# Design review: a minibinder against Ribonuclease VapC

Target, bacterial Ribonuclease VapC: MIVLDTNIVSEVMRPQPSASVLAWLNQQINHHLFITSVSIAEIGYGLRVLADGQRRKLLQSRFEQFIAQGFEYRILSFDNASARVYADIMGHRKEMGCPMSFPDAQIAAITRTHNSKLATRNIKDFQFCGLDLTNPFG

Starting binder: SLEELIKSYGFFFYAAVNFAFDYKKAEYLESENGTEDEEDELKIYKEEFERVKKAYEEAKAAQ

Predicted starting complex, target first:
């Protein structure tokens, strides 16, 4: 079970996505790949703030199709259990002098709650969270 | 070949092709229905997309 960080999901959506990231994703067993509702919110916001026009409209629609086709039953929520794990992660990171952004701490908490690996480009941003980390970018 | 790439990359390659098509379509629509060159490029890209989609669906059905 591998949770994809926001930047791994959004890489697929770029005009020229990394071939190595696409290869890495397709080497995984699809039903082992998960995303979080936090990443949906981050990407959805990024699309919503694009200039009003055809590009925004098409990308918003395609994003909904992409999530539905690829991750329909594999979207993990920031729920009551994750919220308690979040408090522990944020507290520990503060003690270590390494504070986290709220979205990153939420993603880390969801991932740890489900005993999953996290795929991220930003390995250092997720240190000391009790996570097994991998970087599909290399 | 493209078919070999689809078999190698699967769903995420198909998804990336979908997004690439949308970027080209947006360019065409925002350029007031585009120049003749942009319209021709979009048509070529649409044909590639349909071929990729068909190959993906066949590969998925064979699993």
């Amino acid at each position: 079970m591998i949770v994809l960080d926001t930047n791994i999901v959004s890489e697929v959506m770029r005009p020229q996505p990394s071939a190595s990231v696409l290869a890495w994703l397709n080497q995984q067993i699809n039903h082992h790949l998960f995303i979080t509702s936090v990443s949906i919110a981050e990407i959805g916001y990024g699309l919503r703030v694009l200039a009003d026009g055809q590009r925004r409209k098409l990308l918003q629609s395609r994003f909904e199709q992409f999530i539905a086709q690829g991750f329909e039953y594999r979207i993990l929520s920031f729920d009551n259990a994750s919220a308690r794990v979040y408090a522990d992660i944020m507290g520990h990171r503060k003690e270590m002098g390494c504070p986290m952004s709220f979205p990153d701490a939420q993603i880390a908490a969801i991932t740890r709650t489900h005993n999953s690996k996290l795929a991220t480009r930003n390995i250092k941003d997720f240190q000391f969270c009790g996570l097994d980390l991998t970087n599909p970018f290399g | 070949s493209l078919e070999e790439l689809i078999k190698s990359y699967g769903f995420f390659f198909y998804a990336a092709v979908n997004f690439a098509f949308d970027y080209k379509k947006a360019e065409y629509l925002e350029s007031e229905n585009g120049t003749e060159d942009e319209e021709d490029e979009l048509k070529i890209y649409k044909e590639e997309f349909e071929r990729v989609k068909k190959a993906y669906e066949e590969a998925k059905a064979a699993q």

Every structure and every effect on binding described here is computed, not measured.

## Binder helix 2 and its neighbors

When it comes to F to S at position 11, predicted binding gets far worse. Binder F11 lies against target F66, Q69 and G70, and with serine the binder cannot be placed reliably. A small polar side chain probably leaves this patch uncovered. The starting design remains the reference.

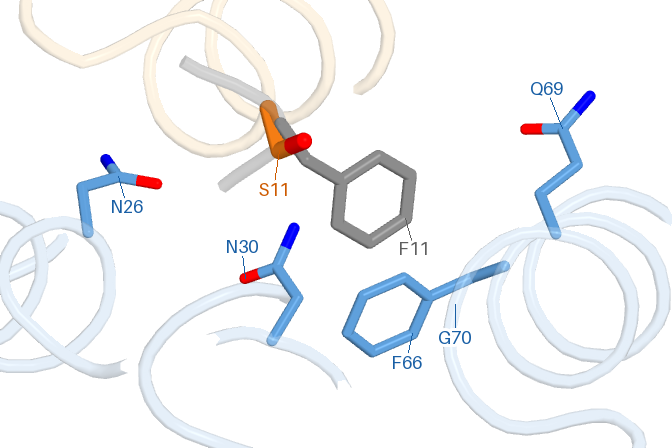
F to S at position 11, overlaid on the earlier pose, with the old side chain gray, the new one orange, and target residues including F66, Q69 and G70 blue. Here and below, any dashes link polar atoms that lie close in one sampled model; only those that persist from model to model count as bonds in the text.

Under N to Q at position 18 with E to A at position 58, predicted binding is improved. Either amide at 18 rests against target R62, and neither residue at 58 makes a steady contact, so the contacts do not explain the gain. Both changes enter the reference.

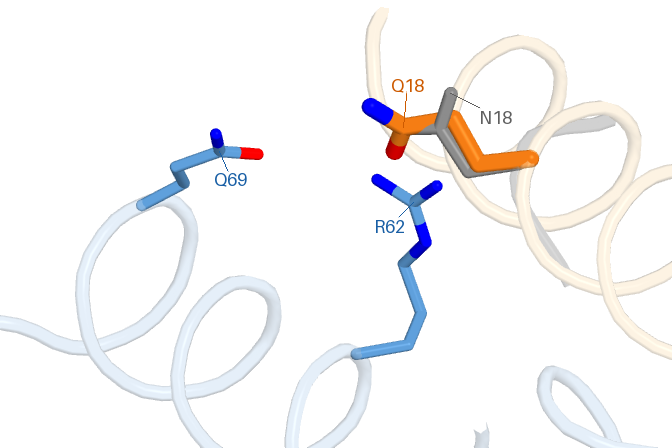
N to Q at position 18, with target R62 and Q69.

Predicted binding after K to V at position 25 and A to S at position 26: reduced. Valine keeps the contact with target L58, but serine touches only target R55, where alanine also reaches Q54. Binder E30 loses its packing and its hydrogen bonds to this stretch of target backbone. Either change could be unsettling this end of the helix, and neither is kept.

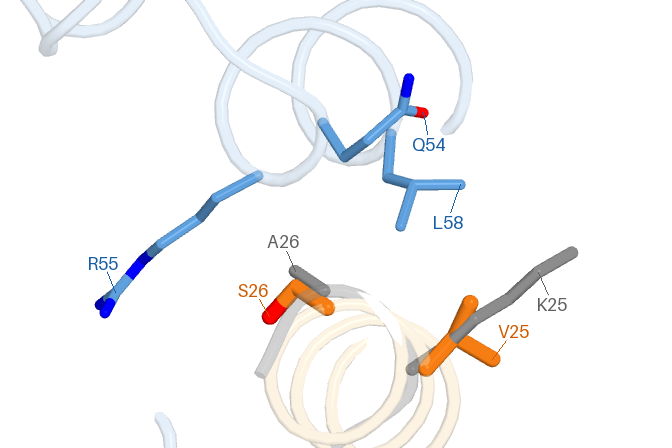
K to V at position 25 and A to S at position 26, with target Q54, R55 and L58.

As long as F to I at position 19 and Y to F at position 23 are included, the binder is expected to fall far short of the reference. Binder F19 sits among target M13, L59, R62 and F66, while binder Y23 donates a hydrogen bond to the target M13 backbone. The pair removes a ring and a hydroxyl and leaves no dependable pose, so this design cannot apportion the damage.

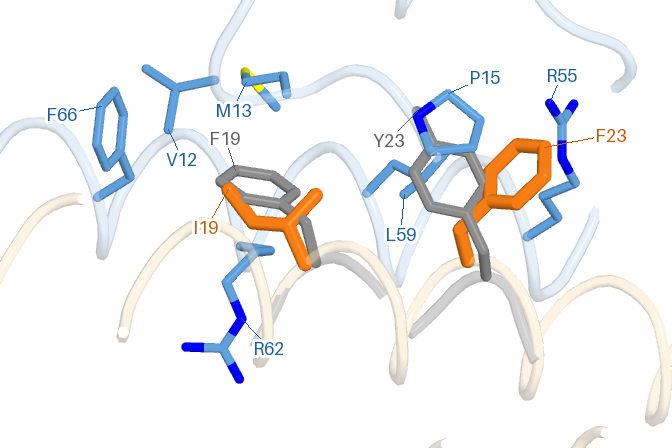
F to I at position 19 and Y to F at position 23, with target M13, P15, R55, L59, R62 and F66.

The next change is K to L at position 25: predicted binding improves. Both side chains touch target L58, but leucine plausibly offers that nonpolar neighbor a better surface, with no charge to accommodate. The backbone of binder K7 also gains a hydrogen bond to target N26. The leucine is carried forward.

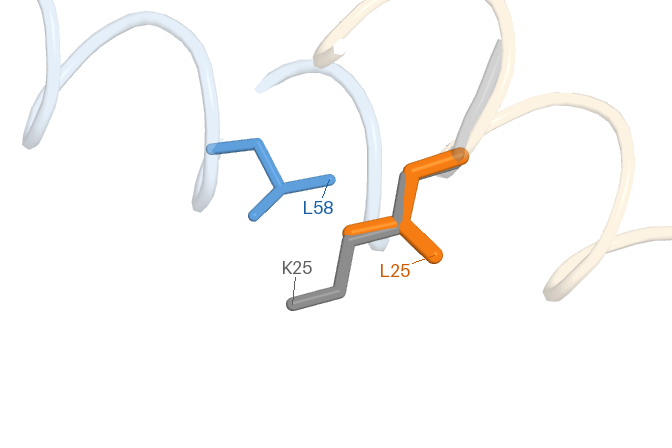
K to L at position 25, with target L58.

With K to I at position 7 and F to N at position 11, modelled binding gets far worse. In the reference, binder K7 contacts target N26 and Q27, and binder F11 covers target F66, Q69 and G70. The new design has no reliable placement. A second polar replacement at 11 points toward a need for the ring, though the change at 7 may contribute.

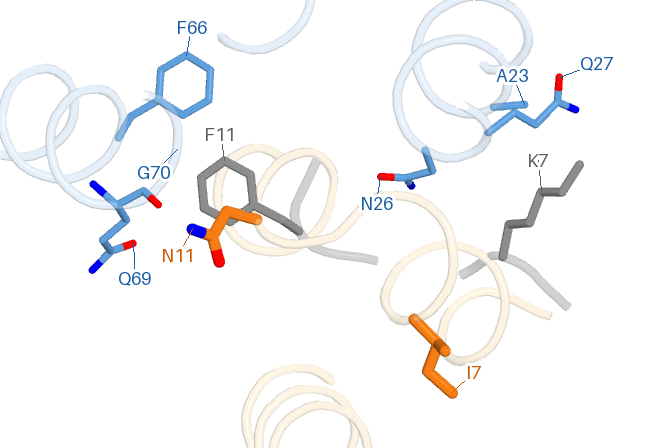
K to I at position 7 and F to N at position 11, overlaid on the earlier pose, with target N26, Q27, F66, Q69 and G70.

## Around the target loop at P15 and P17

Predicted binding under V to L at position 52 is greatly improved. Valine in binder helix 3 makes no steady contact, whereas the longer leucine reaches target P17. Binder R51 gains a hydrogen bond to the target P15 backbone, and binder Y56 meets target L22. A backbone bond to target N26 passes from binder K7 to Y9, and binder E30 loses its bond to target R55. The extra reach seems to draw helix 3 into the interface, and this design becomes the reference.

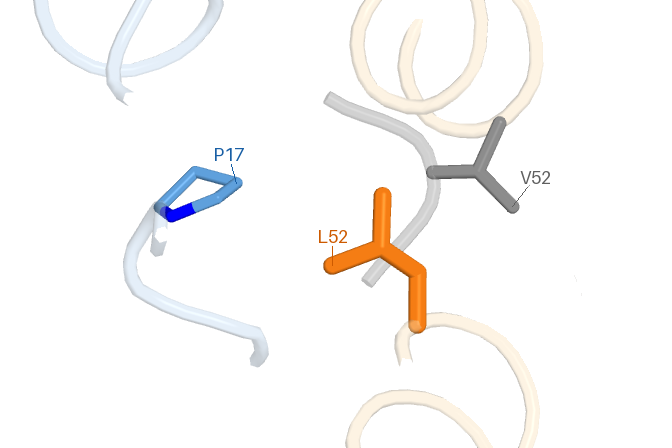
V to L at position 52, with the old binder overlaid on the new pose and target P17 drawn.

Expected binding after R to H at position 51: sharply reduced. Histidine loses arginine's bond to the target P15 backbone. Binder A26 also parts from target Q54, and binder Y56 loses a bond to target N26, although binder E30 regains its bond to target R55. The contacts do not settle which loss matters. Arginine stays.

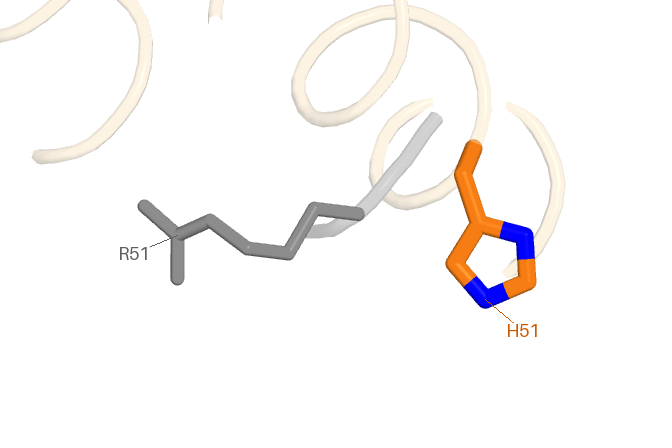
R to H at position 51, with the old binder overlaid on the new pose and no target residue near enough to draw.

With L to F at position 52 included, the binder is predicted to trail the reference by a wide margin. Phenylalanine loses leucine's contact with target P17, and binder F19, A26 and R51 lose contacts with target F63, Q54 and P15, respectively. Shape appears to count here: valine seems too short, and the rigid ring too bulky.

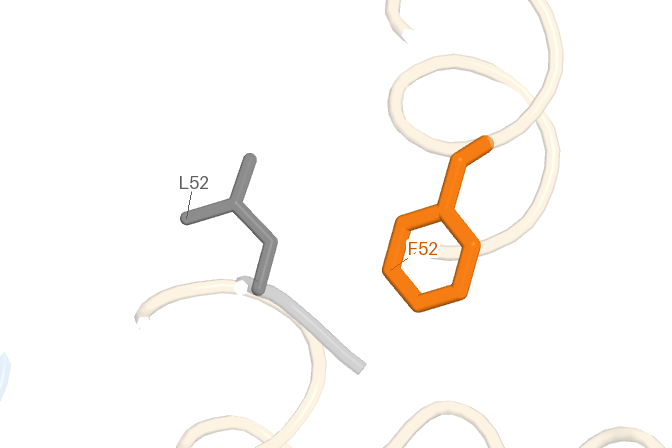
L to F at position 52, with the old binder overlaid on the new pose and no target residue close enough to show.

The change here is A to D at position 16: computed binding worsens greatly. Aspartate keeps alanine's contact with target L22 and adds P17, but a carboxylate between nonpolar side chains probably pays heavily for shedding water. Binder F19, R51 and Y56 also lose contacts with target F63, P15 and L22, respectively. Alanine is retained.

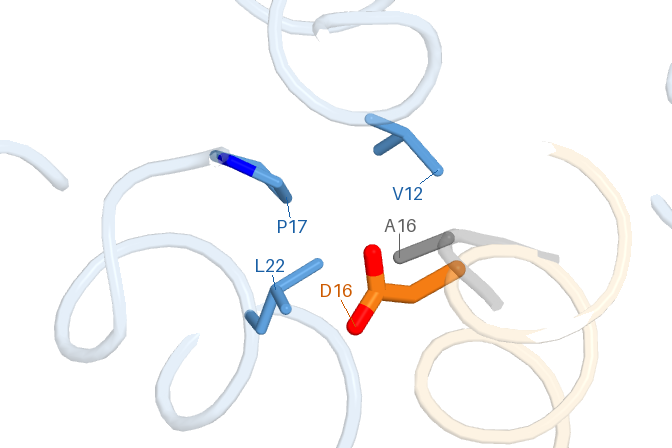
A to D at position 16, with target V12, P17 and L22.

## The aromatic positions and the surrounding surface

When it comes to F to N at position 12 with R to D at position 51, predicted binding gets far worse. Binder F12 nestles among target L25, N26, L33, F66 and F71, and binder R51 bonds to the target P15 backbone. No trustworthy pose remains after the changes. An amide in that largely hydrophobic pocket is a likely cause, but the charge reversal cannot be separated from it.

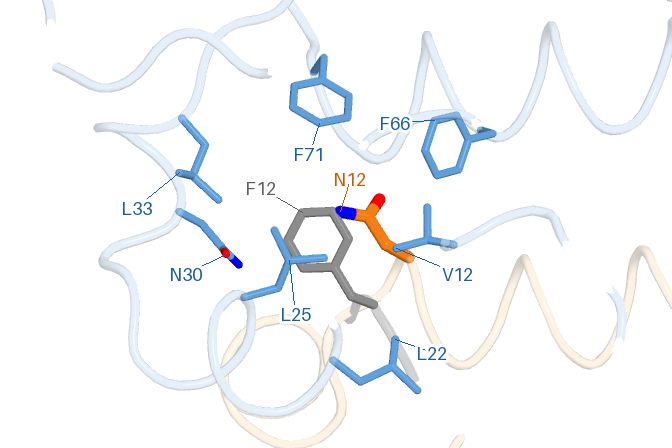
F to N at position 12, with target L22, L25, L33, F66 and F71.

Modelled binding under Y to D at position 9 and F to M at position 19 is severely impaired. In the reference, the binder Y9 backbone bonds to target N26, and binder F19 contacts target M13, L59, R62, F63 and F66. The new design cannot be positioned with confidence. Flexible methionine may fill that site less well than a flat ring, though the aspartate could also be responsible.

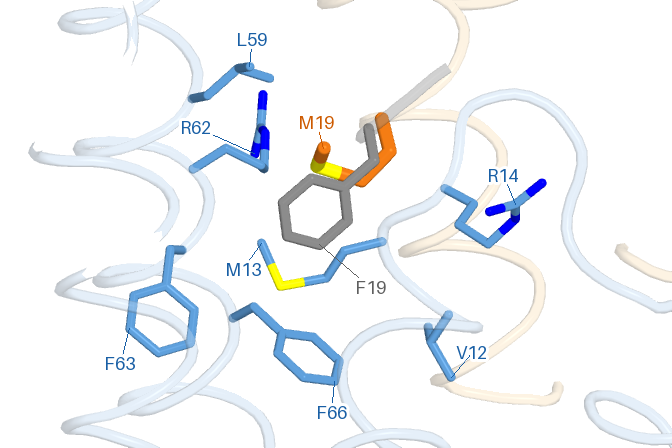
F to M at position 19, with target M13, L59, R62, F63 and F66.

Predicted binding after Q to N at position 18 and E to K at position 41: improved. The restored asparagine touches target R62 just as glutamine does, and position 41 has no steady contact either way. Both improved designs involving position 18 also remove a glutamate, so overall charge may matter, but no design isolates that effect. Both changes are carried forward.

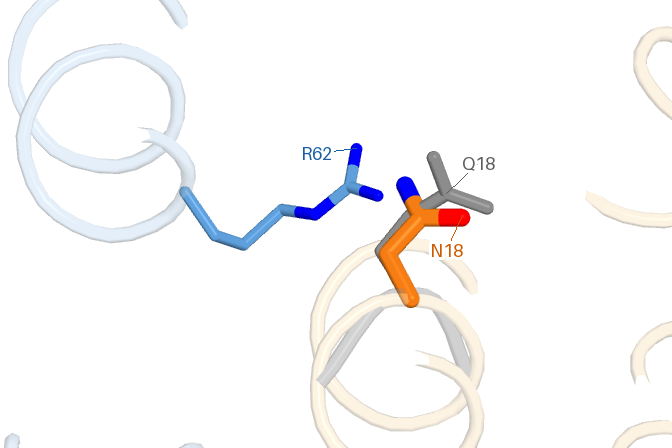
Q to N at position 18, with target R62.

As long as it carries Y to R at position 9, the binder is expected to underperform the reference. Binder Y9 forms a hydrogen bond with target N26, which arginine only grazes. Because that bond comes from the binder's backbone, the side chain probably acts indirectly, by helping to position the end of helix 1. Tyrosine stays.

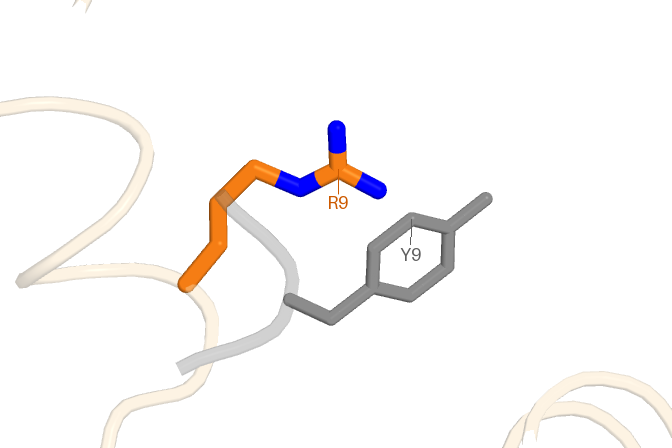
Y to R at position 9, with no target residue near enough to draw.

Next come F to Q at position 19 and Q to T at position 63: predicted binding worsens greatly. Glutamine at 19 touches target M13 and bonds to its backbone, but gives up target L59, R62, F63 and F66. Threonine at 63 loses the hydrogen bond to target Q27, and binder F11, L25 and A26 each lose a contact too. The new polar bond seems a poor trade for the ring's packing, although both changes may contribute.

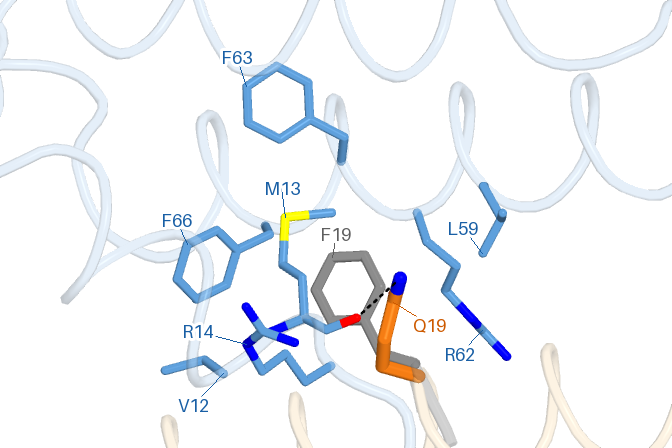
F to Q at position 19, with target M13, L59, R62, F63 and F66.

With F to M at position 12 and E to R at position 30, expected binding gets far worse. Methionine keeps target L25, F66 and F71 and the backbone bond to N26, but no longer lies against N26 or L33. Arginine loses glutamate's hold on target Q54, and binder A26 and L29 leave that residue as well. Both ends of helix 2 appear loosened, so neither change takes the blame alone.

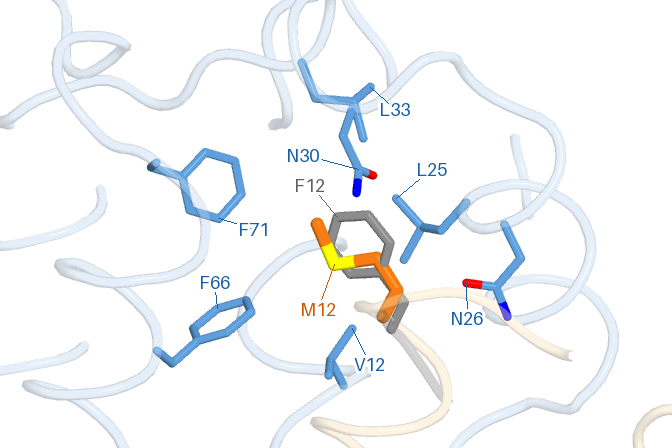
F to M at position 12, with target L25, N26, L33, F66 and F71.

## Hydrogen bonds to the target backbone

Under Y to F at position 23 and R to A at position 51, predicted binding is preserved. Phenylalanine loses the bond to the target M13 backbone but still lies against target R14, P15, R55 and L59. Alanine gives up the bond to target P15, while binder L52 gains target L22. Both bonds appear dispensable, which suggests that isoleucine at 19 drives the loss in the earlier pairing with binder F23. The reference is unchanged.

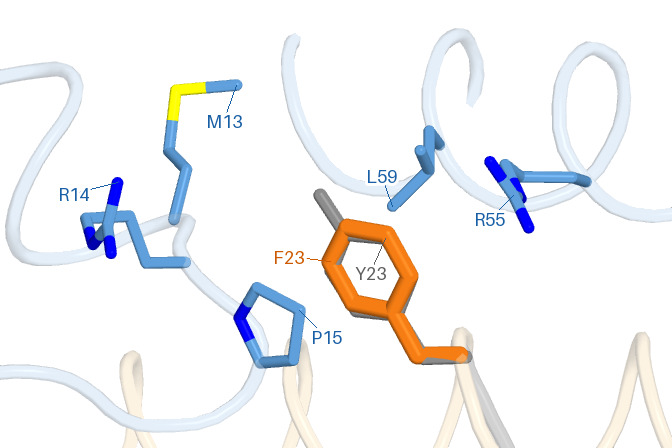
Y to F at position 23, with target M13, R14, P15, R55 and L59.

Computed binding after R to M at position 51: about the same. Again the bond to target P15 disappears and binder L52 picks up target L22, perhaps in compensation. Losing that bond is therefore unlikely to explain the histidine result by itself. The reference keeps arginine.

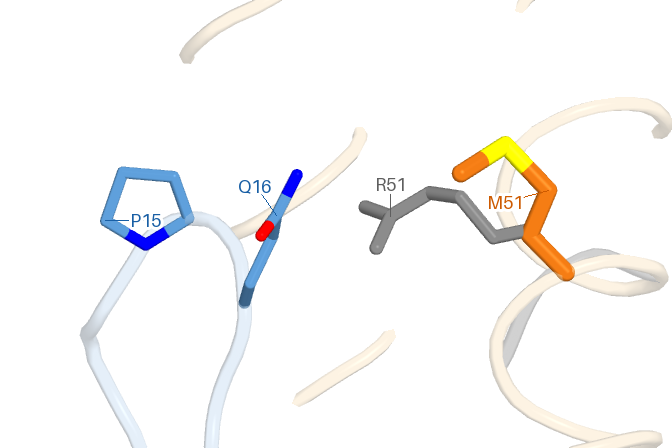
R to M at position 51, with target P15 and Q16.

With E to N at position 30 included, the binder is predicted to track the reference closely. Glutamate rests on target Q54 and bonds to its backbone, whereas asparagine only brushes it. This interaction seems to add little, perhaps because water can satisfy the same groups. The change is not adopted.

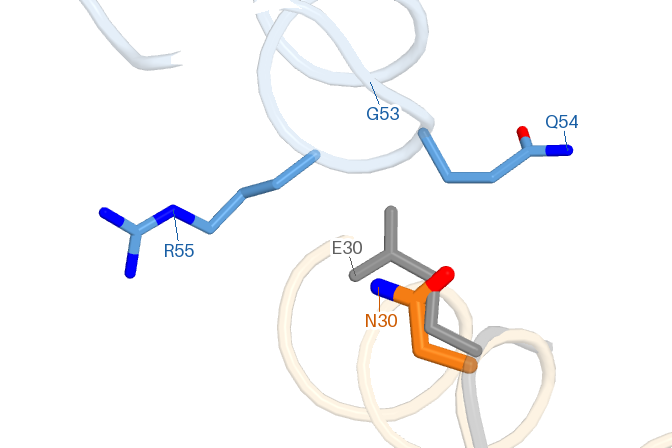
E to N at position 30, with target G53, Q54 and R55.

## The whole interface

The best design overall: SLEELIKSYGFFFYAAVNFAFDYKLAEYLESENGTEDEEDKLKIYKEEFERLKKAYEAAKAAQ

It carries K to L at position 25, E to K at position 41, V to L at position 52 and E to A at position 58. It is predicted to bind far better than the starting design, with a confidently modelled interface.

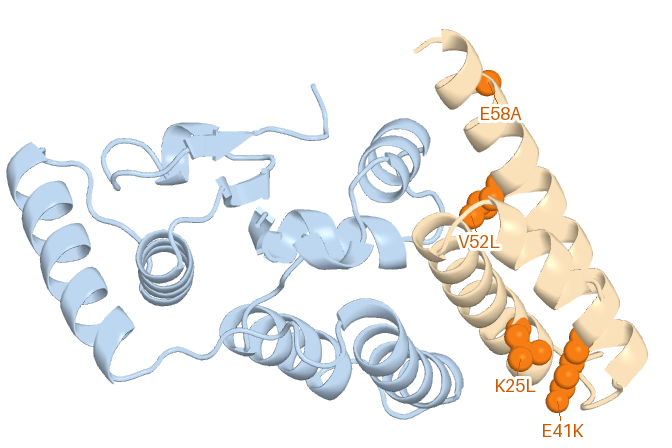
The final complex, with the target pale blue, the binder pale orange and side chains that differ from the start as orange spheres.

The predictions favor a hydrophobic face on binder helix 2, with F11, F12 and F19 gathered around target F66. Every design replacing one of these rings fares far worse, although only position 11 is tested alone. Binder position 23 accepts tyrosine or phenylalanine. Leucine is favored at binder position 25, against target L58, and especially at 52, where it reaches target P17 and neither valine nor phenylalanine does.

They also favor keeping binder Y9, A16 and, less certainly, A26, and possibly carrying fewer glutamates away from the interface. The hydrogen bonds from binder side chains 23, 30 and 51 appear optional. The changes to avoid are polar replacements for the three phenylalanines, aspartate at 16 beside target L22, arginine at 9, histidine at 51 and a bulky ring at 52.